The surface that this binder covers on BolA-like protein 2 has two parts: an exposed β-strand edge and, beside it, a helical face where leucines mix with polar side chains. The binder is an 86-residue minibinder. All structures here, and all verdicts on whether an edit helps, harms or leaves binding alone, come from computation and not from measurement.

Target sequence: MALPAKIRNPSKILRFFSIKRLLSEINSPLRMVYTEEHLKDKLQKGLDATHVEVVDESDGCGGKFSCIIVSEKFKGKPLLQRHRLVNTVLQEELKTIHAFSQKTFTPEQWEENQN

Starting binder: GLDYYDLASATFRDDDANLTFTIYLAFSGDTIRAAVEEDGELRPIELEILSRDGNNYRAEIDFDGYRYQFDIINREIDRDSFERVQ

The binder's first strand pairs with the target's edge through backbone hydrogen bonds, Thr11 to target Phe100 and Arg13 to target His98. Binder Leu7, Ser9, Tyr24 and Glu37 meet the target helix bearing Leu79, Leu80, His83, Arg84 and Asn87. Every edit is to the binder, and each mutant is built on and compared with the best design so far, initially the starting binder.

## Mutant 1: position 9

Problem: What does p.Ser9Tyr do in the first strand?

Solution: It makes the design far less likely to bind, by the model. Ser9 rests against target His83 and hydrogen-bonds to it, whereas the mutant has no reliable placement. Tyrosine is probably too large for this spot.

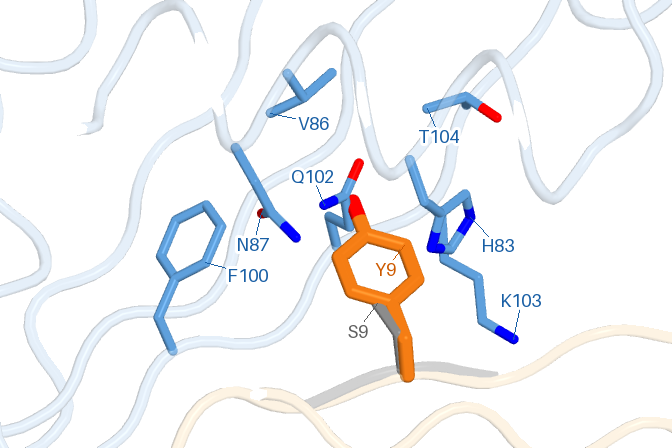
The edit p.Ser9Tyr on the earlier pose, with the old side chain gray, the new one orange, and target residues including His83 and Gln102 blue. Throughout, dashed lines are the polar contacts of just the one model drawn; the text counts only contacts that most of the models share.

## Mutant 2: positions 12, 20 and 75

Problem: How does p.Phe12Tyr + p.Thr20Glu + p.Arg75Glu fare?

Solution: It underperforms badly in silico. Phe12 lies against target Ala99, Thr20 grazes target Leu94 and Lys95, and Arg75 has no lasting contact. The mutant gives no trustworthy complex, so the added hydroxyl and negative charges cannot be judged separately.

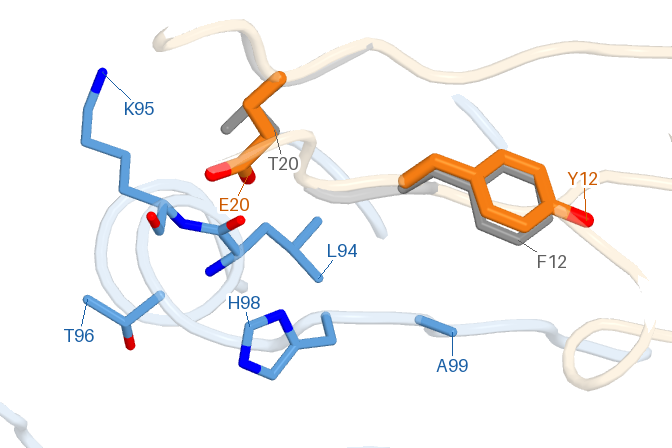
The edits p.Phe12Tyr + p.Thr20Glu on the earlier pose, near target Leu94, Lys95 and Ala99.

## Mutant 3: position 35

Problem: What follows from p.Ala35Glu in the third strand?

Solution: By the model, the mutant is less likely to bind. Ala35 makes no regular contact, while glutamate just reaches target Leu80. A charge beside leucine may be unfavorable, but so faint a contact explains little.

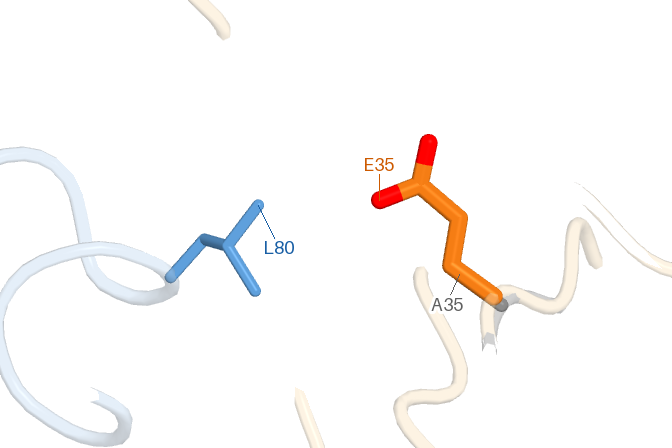
The edit p.Ala35Glu beside target Leu80.

## Mutant 4: positions 1, 7 and 11

Problem: What happens with p.Gly1His + p.Leu7Phe + p.Thr11Asp?

Solution: Binding becomes much less likely, by the model, and no dependable pose emerges. Gly1 has no steady partner, but Leu7 sits against target Leu79 and His83, and Thr11 against target Leu94. Crowding at 7 or a charge at 11 could each be responsible.

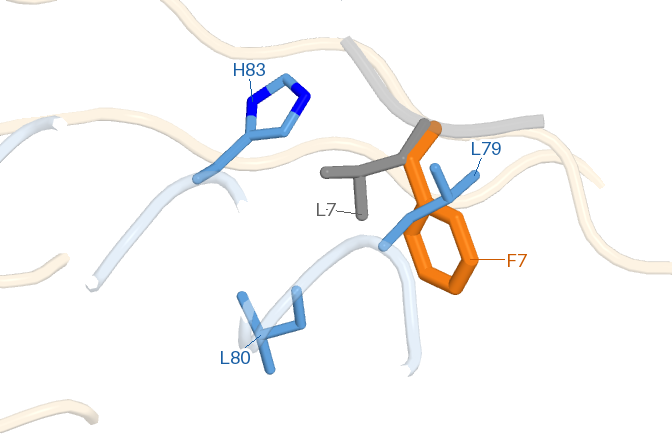
The edit p.Leu7Phe on the earlier pose, with target Leu79, Leu80 and His83.

## Mutant 5: position 7

Problem: How does the isomer swap p.Leu7Ile compare?

Solution: It underperforms by a wide margin in silico. Ile7 keeps target Leu79 but trades His83 for Leu80, the binder shifts, and its Asp3 meets target Pro78. Hydrophobicity alone seems insufficient: a branch next to the backbone may fit this helix less well than leucine's more distant fork.

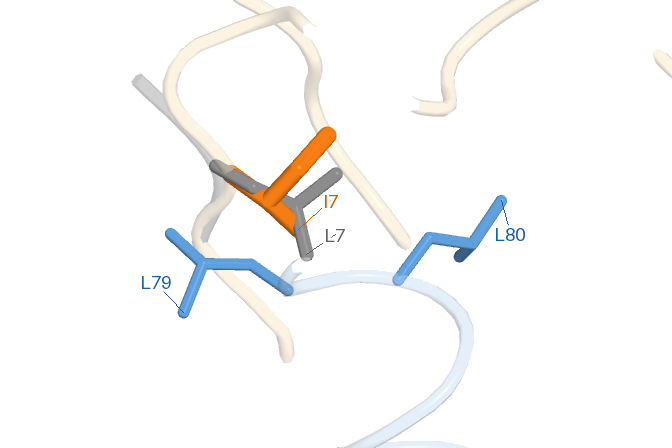
The edit p.Leu7Ile near target Leu79 and Leu80, with the old binder laid onto the new pose.

## Mutant 6: positions 10, 42 and 80

Problem: Where does p.Ala10Met + p.Leu42Tyr + p.Asp80Ala lead?

Solution: This mutant underperforms in silico. Met10, like alanine, only skims the target strand, residue 42 moves from target Arg84 to Leu80, and Ala80 gives up a salt bridge to target Lys64. Binder Gly40 and Arg79 lose hydrogen bonds to target Arg84 and Phe65, respectively, while Phe12 slides from target Ala99 to His98. The lost polar contacts plausibly contribute, though no edit is isolated.

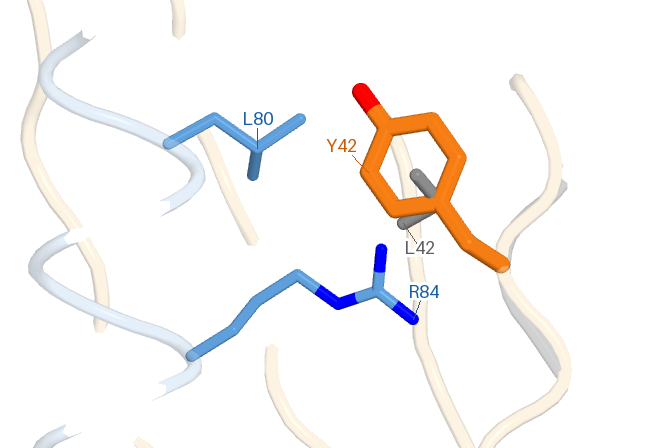
The edit p.Leu42Tyr near target Leu80 and Arg84, with the old binder laid onto the new pose.

## Mutant 7: position 24

Problem: What is the effect of p.Tyr24Ser in the second strand?

Solution: The model finds binding far less likely. Tyr24 spreads across target Leu80 and Arg84 and hydrogen-bonds to target Asn87. Serine keeps a hydroxyl but lacks the ring and the reach, which may be why the mutant finds no settled position.

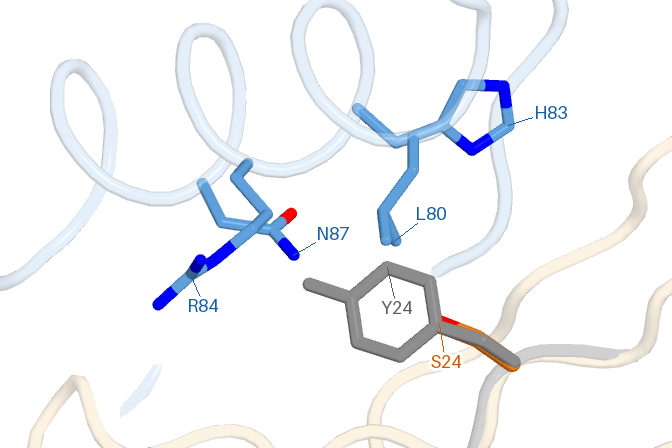
The edit p.Tyr24Ser on the earlier pose, facing target Leu80, Arg84 and Asn87.

## Mutant 8: positions 4, 9 and 11

Problem: What comes of p.Tyr4Trp + p.Ser9Tyr + p.Thr11Val?

Solution: In silico it underperforms severely, with no reliable pose. Beforehand, Tyr4 brushes target Leu79, Ser9 bonds to target His83, and Thr11 leans on target Leu94. Since p.Ser9Tyr is damaging alone, the result says little about its companions.

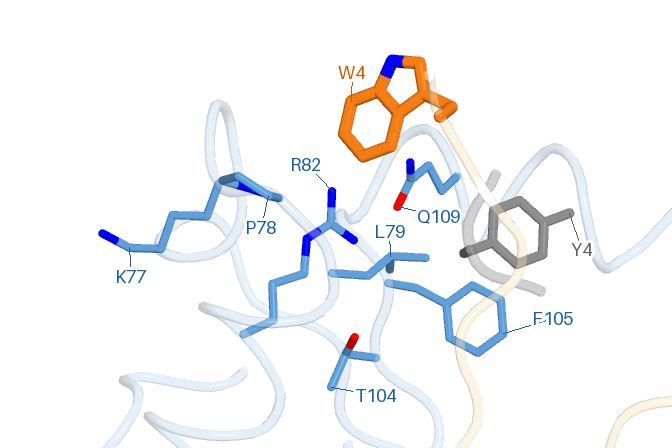
The edit p.Tyr4Trp on the earlier pose, near target Leu79, Phe105 and Gln109.

## Mutant 9: position 4

Problem: What does p.Tyr4Pro do in the N-terminal loop?

Solution: It greatly outperforms the starting binder in silico and becomes the best design so far. Where tyrosine only brushes target Leu79, proline nestles against target Phe105 and Gln109. Binder Leu2 now touches target Pro78, and the backbones of Leu2 and Leu7 hydrogen-bond to target Gln109 and Lys103, respectively. Proline restricts the backbone and may hold the loop in a shape that suits this surface. The edit is carried forward.

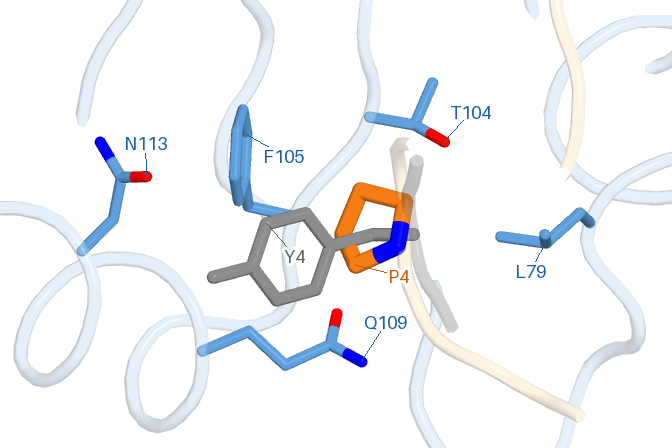
The edit p.Tyr4Pro with target Leu79, Phe105 and Gln109.

## Mutant 10: positions 4, 5 and 75

Problem: How does the design respond to p.Pro4Met + p.Tyr5Arg + p.Arg75Asp?

Solution: It is much less likely to bind, by the model. Met4 leaves proline's partners and merely grazes target Leu79. Arg5 loses tyrosine's contacts with target Lys103, Phe105 and Asn113, and Asp75 loses a light touch on Lys103. The recent gains at binder Leu2 and Leu7 vanish too. New hydrogen bonds from Arg13 to target Lys95 and His98 apparently cannot make up for the loosened loop.

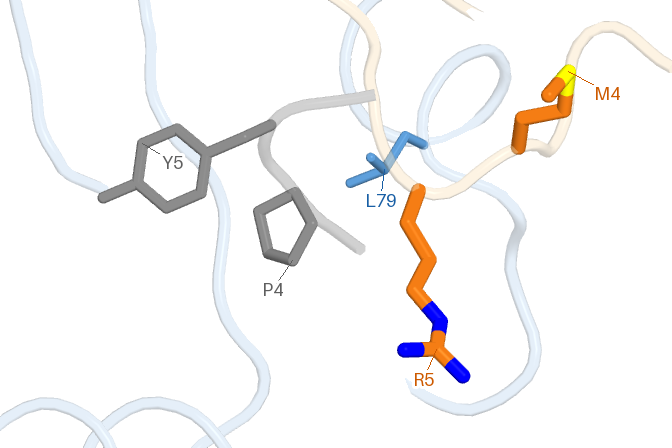
The edits p.Pro4Met + p.Tyr5Arg near target Leu79, with the old binder laid onto the new pose.

## Mutant 11: positions 4, 8 and 11

Problem: What results from p.Pro4Ser + p.Ala8Trp + p.Thr11Trp?

Solution: The mutant underperforms heavily in silico and cannot be placed with confidence. It removes the proline that meets target Phe105 and Gln109, and puts large rings where Ala8 skims target Lys103 and Thr11 meets target Leu94. A floppier loop and a crowded strand are both plausible causes.

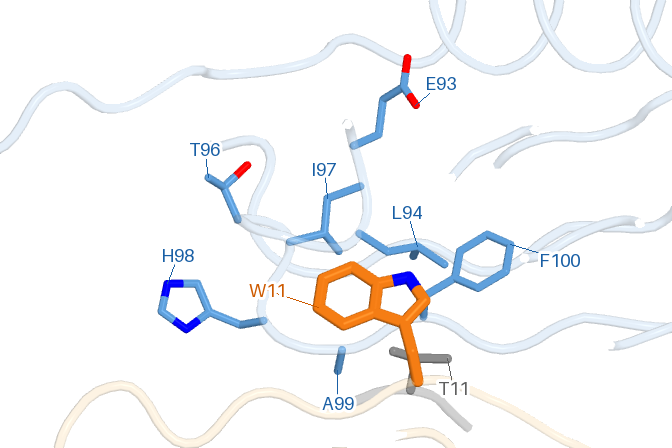
The edit p.Thr11Trp on the earlier pose, near target Leu94, Ile97 and Phe100.

## Mutant 12: positions 5, 8 and 24

Problem: How does p.Tyr5Gln + p.Ala8Trp + p.Tyr24Gln turn out?

Solution: By the model, it is far less likely to bind, and its pose is uncertain. Glutamine can hydrogen-bond, but probably cannot replace the rings of Tyr5 on target Phe105 and Tyr24 on target Leu80 and Arg84. Added bulk at 8, near target Lys103, may also matter.

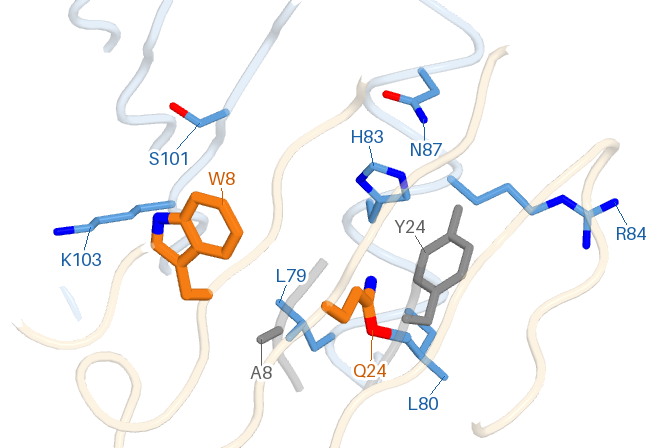
The edits p.Tyr24Gln + p.Ala8Trp with target Leu80, Arg84, Asn87 and Lys103.

## Mutant 13: positions 2, 13 and 76

Problem: What should we expect of p.Leu2His + p.Arg13Leu + p.Glu76Pro?

Solution: It underperforms sharply in silico, yielding no credible complex. Leu2 normally lies on target Pro78, Arg13 runs along target His98, and Glu76 forms a salt bridge with target Lys103, which proline cannot do. With all these sites changed together, the cause stays open.

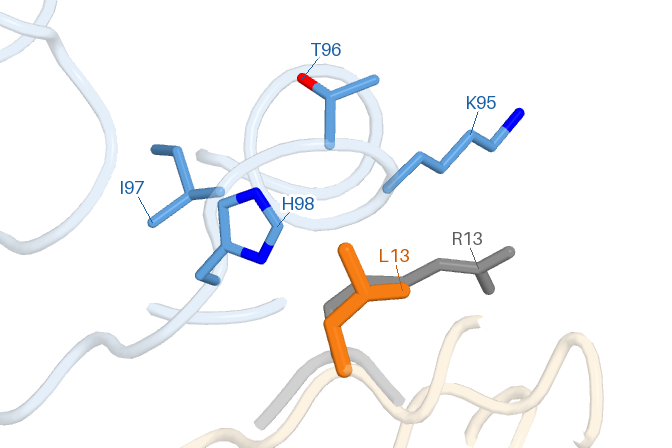
The edit p.Arg13Leu on the earlier pose, beside target Lys95 and His98.

## Mutant 14: positions 5, 9 and 42

Problem: How does p.Tyr5Leu + p.Ser9Tyr + p.Leu42Phe perform?

Solution: The model rates it much less likely to bind and offers no firm pose. The edits replace Tyr5 at target Phe105, Ser9 at target His83 and Leu42 at target Arg84. Tyrosine at 9 could again suffice to explain the loss.

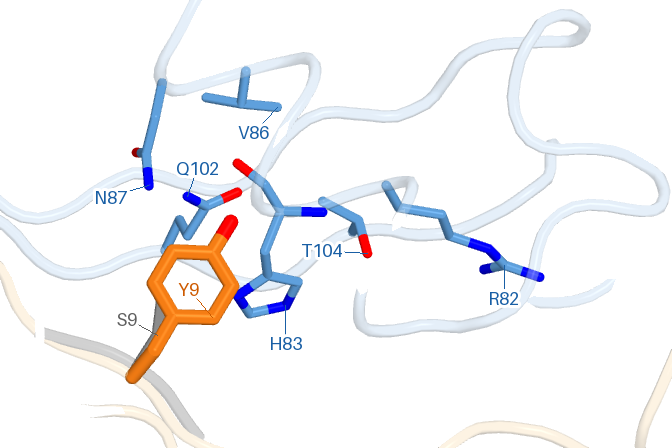
The edit p.Ser9Tyr on the earlier pose, among target His83, Val86 and Gln102.

## Mutant 15: positions 15, 24 and 76

Problem: What does p.Asp15Glu + p.Tyr24Ile + p.Glu76Tyr bring?

Solution: In silico it greatly underperforms, and its placement is unresolved. Asp15 only grazes target His98, so the likelier causes are the removal of Tyr24 from the target helix and of the charge that pairs Glu76 with target Lys103.

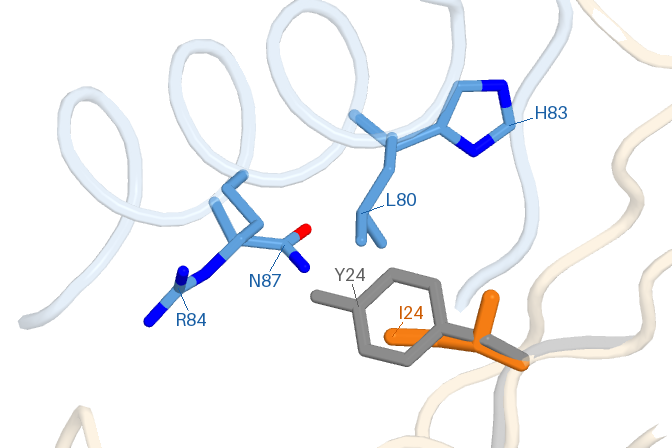
The edit p.Tyr24Ile on the earlier pose, facing target Leu80, Arg84 and Asn87.

## Mutant 16: position 64

Problem: What follows the charge reversal p.Asp64Lys?

Solution: The mutant roughly matches the best design so far in silico and is not carried forward. Neither side chain keeps contact with the target, which probably explains why this loop position accepts either charge.

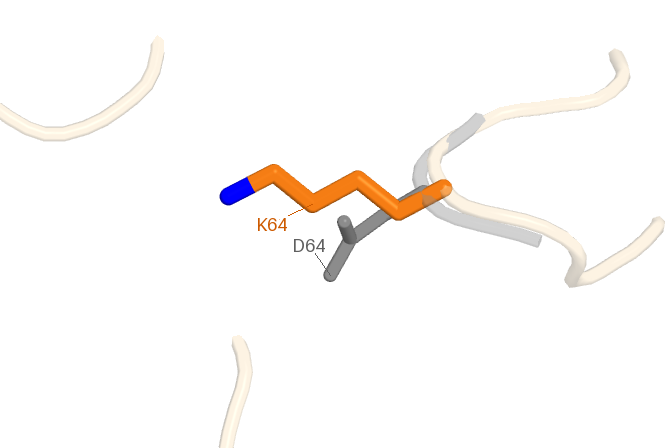
The edit p.Asp64Lys, with no target residue near enough to draw.

## Mutant 17: position 22

Problem: How does p.Thr22Ile fare in the second strand?

Solution: It is far less likely to bind, by the model. Threonine lightly touches target Asn87; isoleucine presses against it, while binder Leu42 loses contact with target Arg84. A larger, nonpolar group may suit that amide poorly and disturb the neighboring fit.

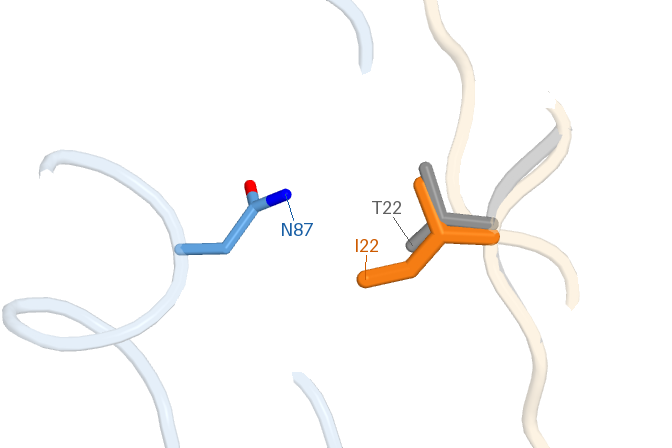
The edit p.Thr22Ile beside target Asn87.

## Mutant 18: positions 35, 42 and 79

Problem: What happens with p.Ala35Glu + p.Leu42Ile + p.Arg79Met?

Solution: It outperforms the best design so far in silico, and all three edits are carried forward. Glu35 now grazes target Leu80, and residue 42 moves from target Arg84 onto Leu80. Met79 keeps arginine's packing against target Ala99, Phe100 and Ser101, but drops the salt bridge to Glu57 and hydrogen bonds to Phe65 and Ser101. Nonpolar side chains may be cheaper to bury here, though no single edit can take the credit. Alone, in the starting binder, p.Ala35Glu underperforms.

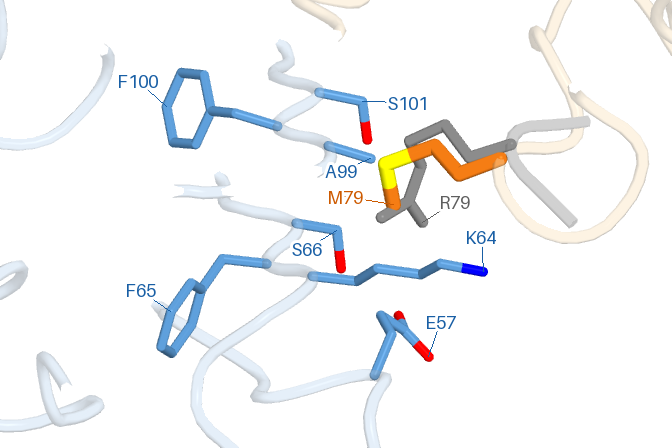
The edit p.Arg79Met with target Glu57, Phe65, Ala99, Phe100 and Ser101.

## Mutant 19: positions 7, 37 and 42

Problem: Where does p.Leu7Ile + p.Glu37Asp + p.Ile42Leu leave the design?

Solution: Binding is much less likely, by the model. Ile7 retains target Leu79 but loses His83 and the backbone bond to Lys103. Asp37 keeps the salt bridge to target Arg84 without the packing, and Leu42 only skims target Leu80 and Arg84. Binder Thr22 gains a hydrogen bond to target Asn87, yet Pro4 and Tyr5 lose packing contacts. Given mutant 5, p.Leu7Ile is a reasonable suspect.

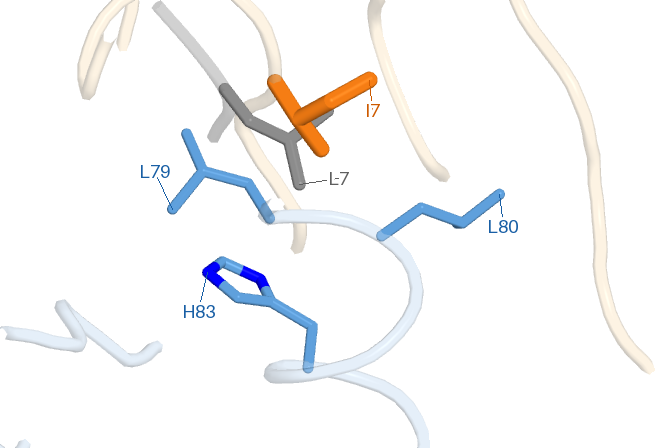
The edit p.Leu7Ile with target Leu79, Leu80 and His83.

## What this target wants

The overall best is mutant 18, which carries p.Tyr4Pro + p.Ala35Glu + p.Leu42Ile + p.Arg79Met. It far outperforms the starting binder in silico, and its interface is confidently predicted.

Final binder: GLDPYDLASATFRDDDANLTFTIYLAFSGDTIRAEVEEDGEIRPIELEILSRDGNNYRAEIDFDGYRYQFDIINREIDMDSFERVQ

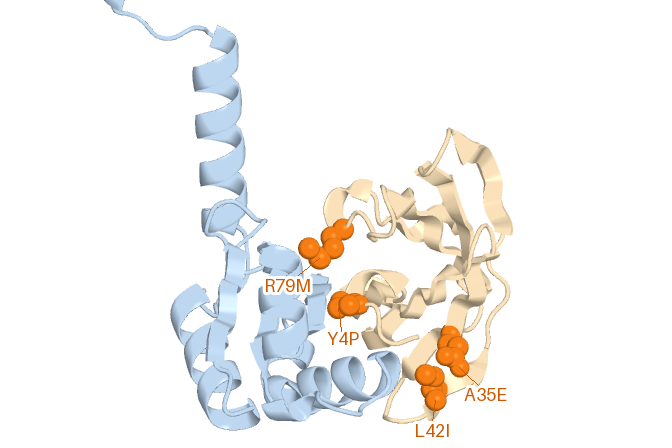
The whole final complex, with the target pale blue, the binder pale orange and the side chains that differ from the start as orange spheres.

The predictions favor a binder strand paired with the target's edge through the backbones of residues 11 and 13, preceded by a loop with proline at 4 and tyrosine at 5 against target Phe105. Proline at 4 is the only gain traced to a single edit.

Against the target helix, they favor leucine at 7, a small hydrogen-bonding side chain at 9 for target His83, a small polar one at 22 near target Asn87, and tyrosine at 24. Support for glutamate at 37 beside target Arg84, isoleucine at 42 on target Leu80, methionine at 79 along the target strand and aspartate at 80 near target Lys64 is weaker, resting on contacts and combined edits.

The predictions argue against bulk at 9, isoleucine at 7 or 22, and removing the ring at 24. Every mutant that replaces Thr11 also falls far behind, though always with other edits present. On this surface, modelled binding appears to depend on exact shape, and even a swap between isomers can be costly.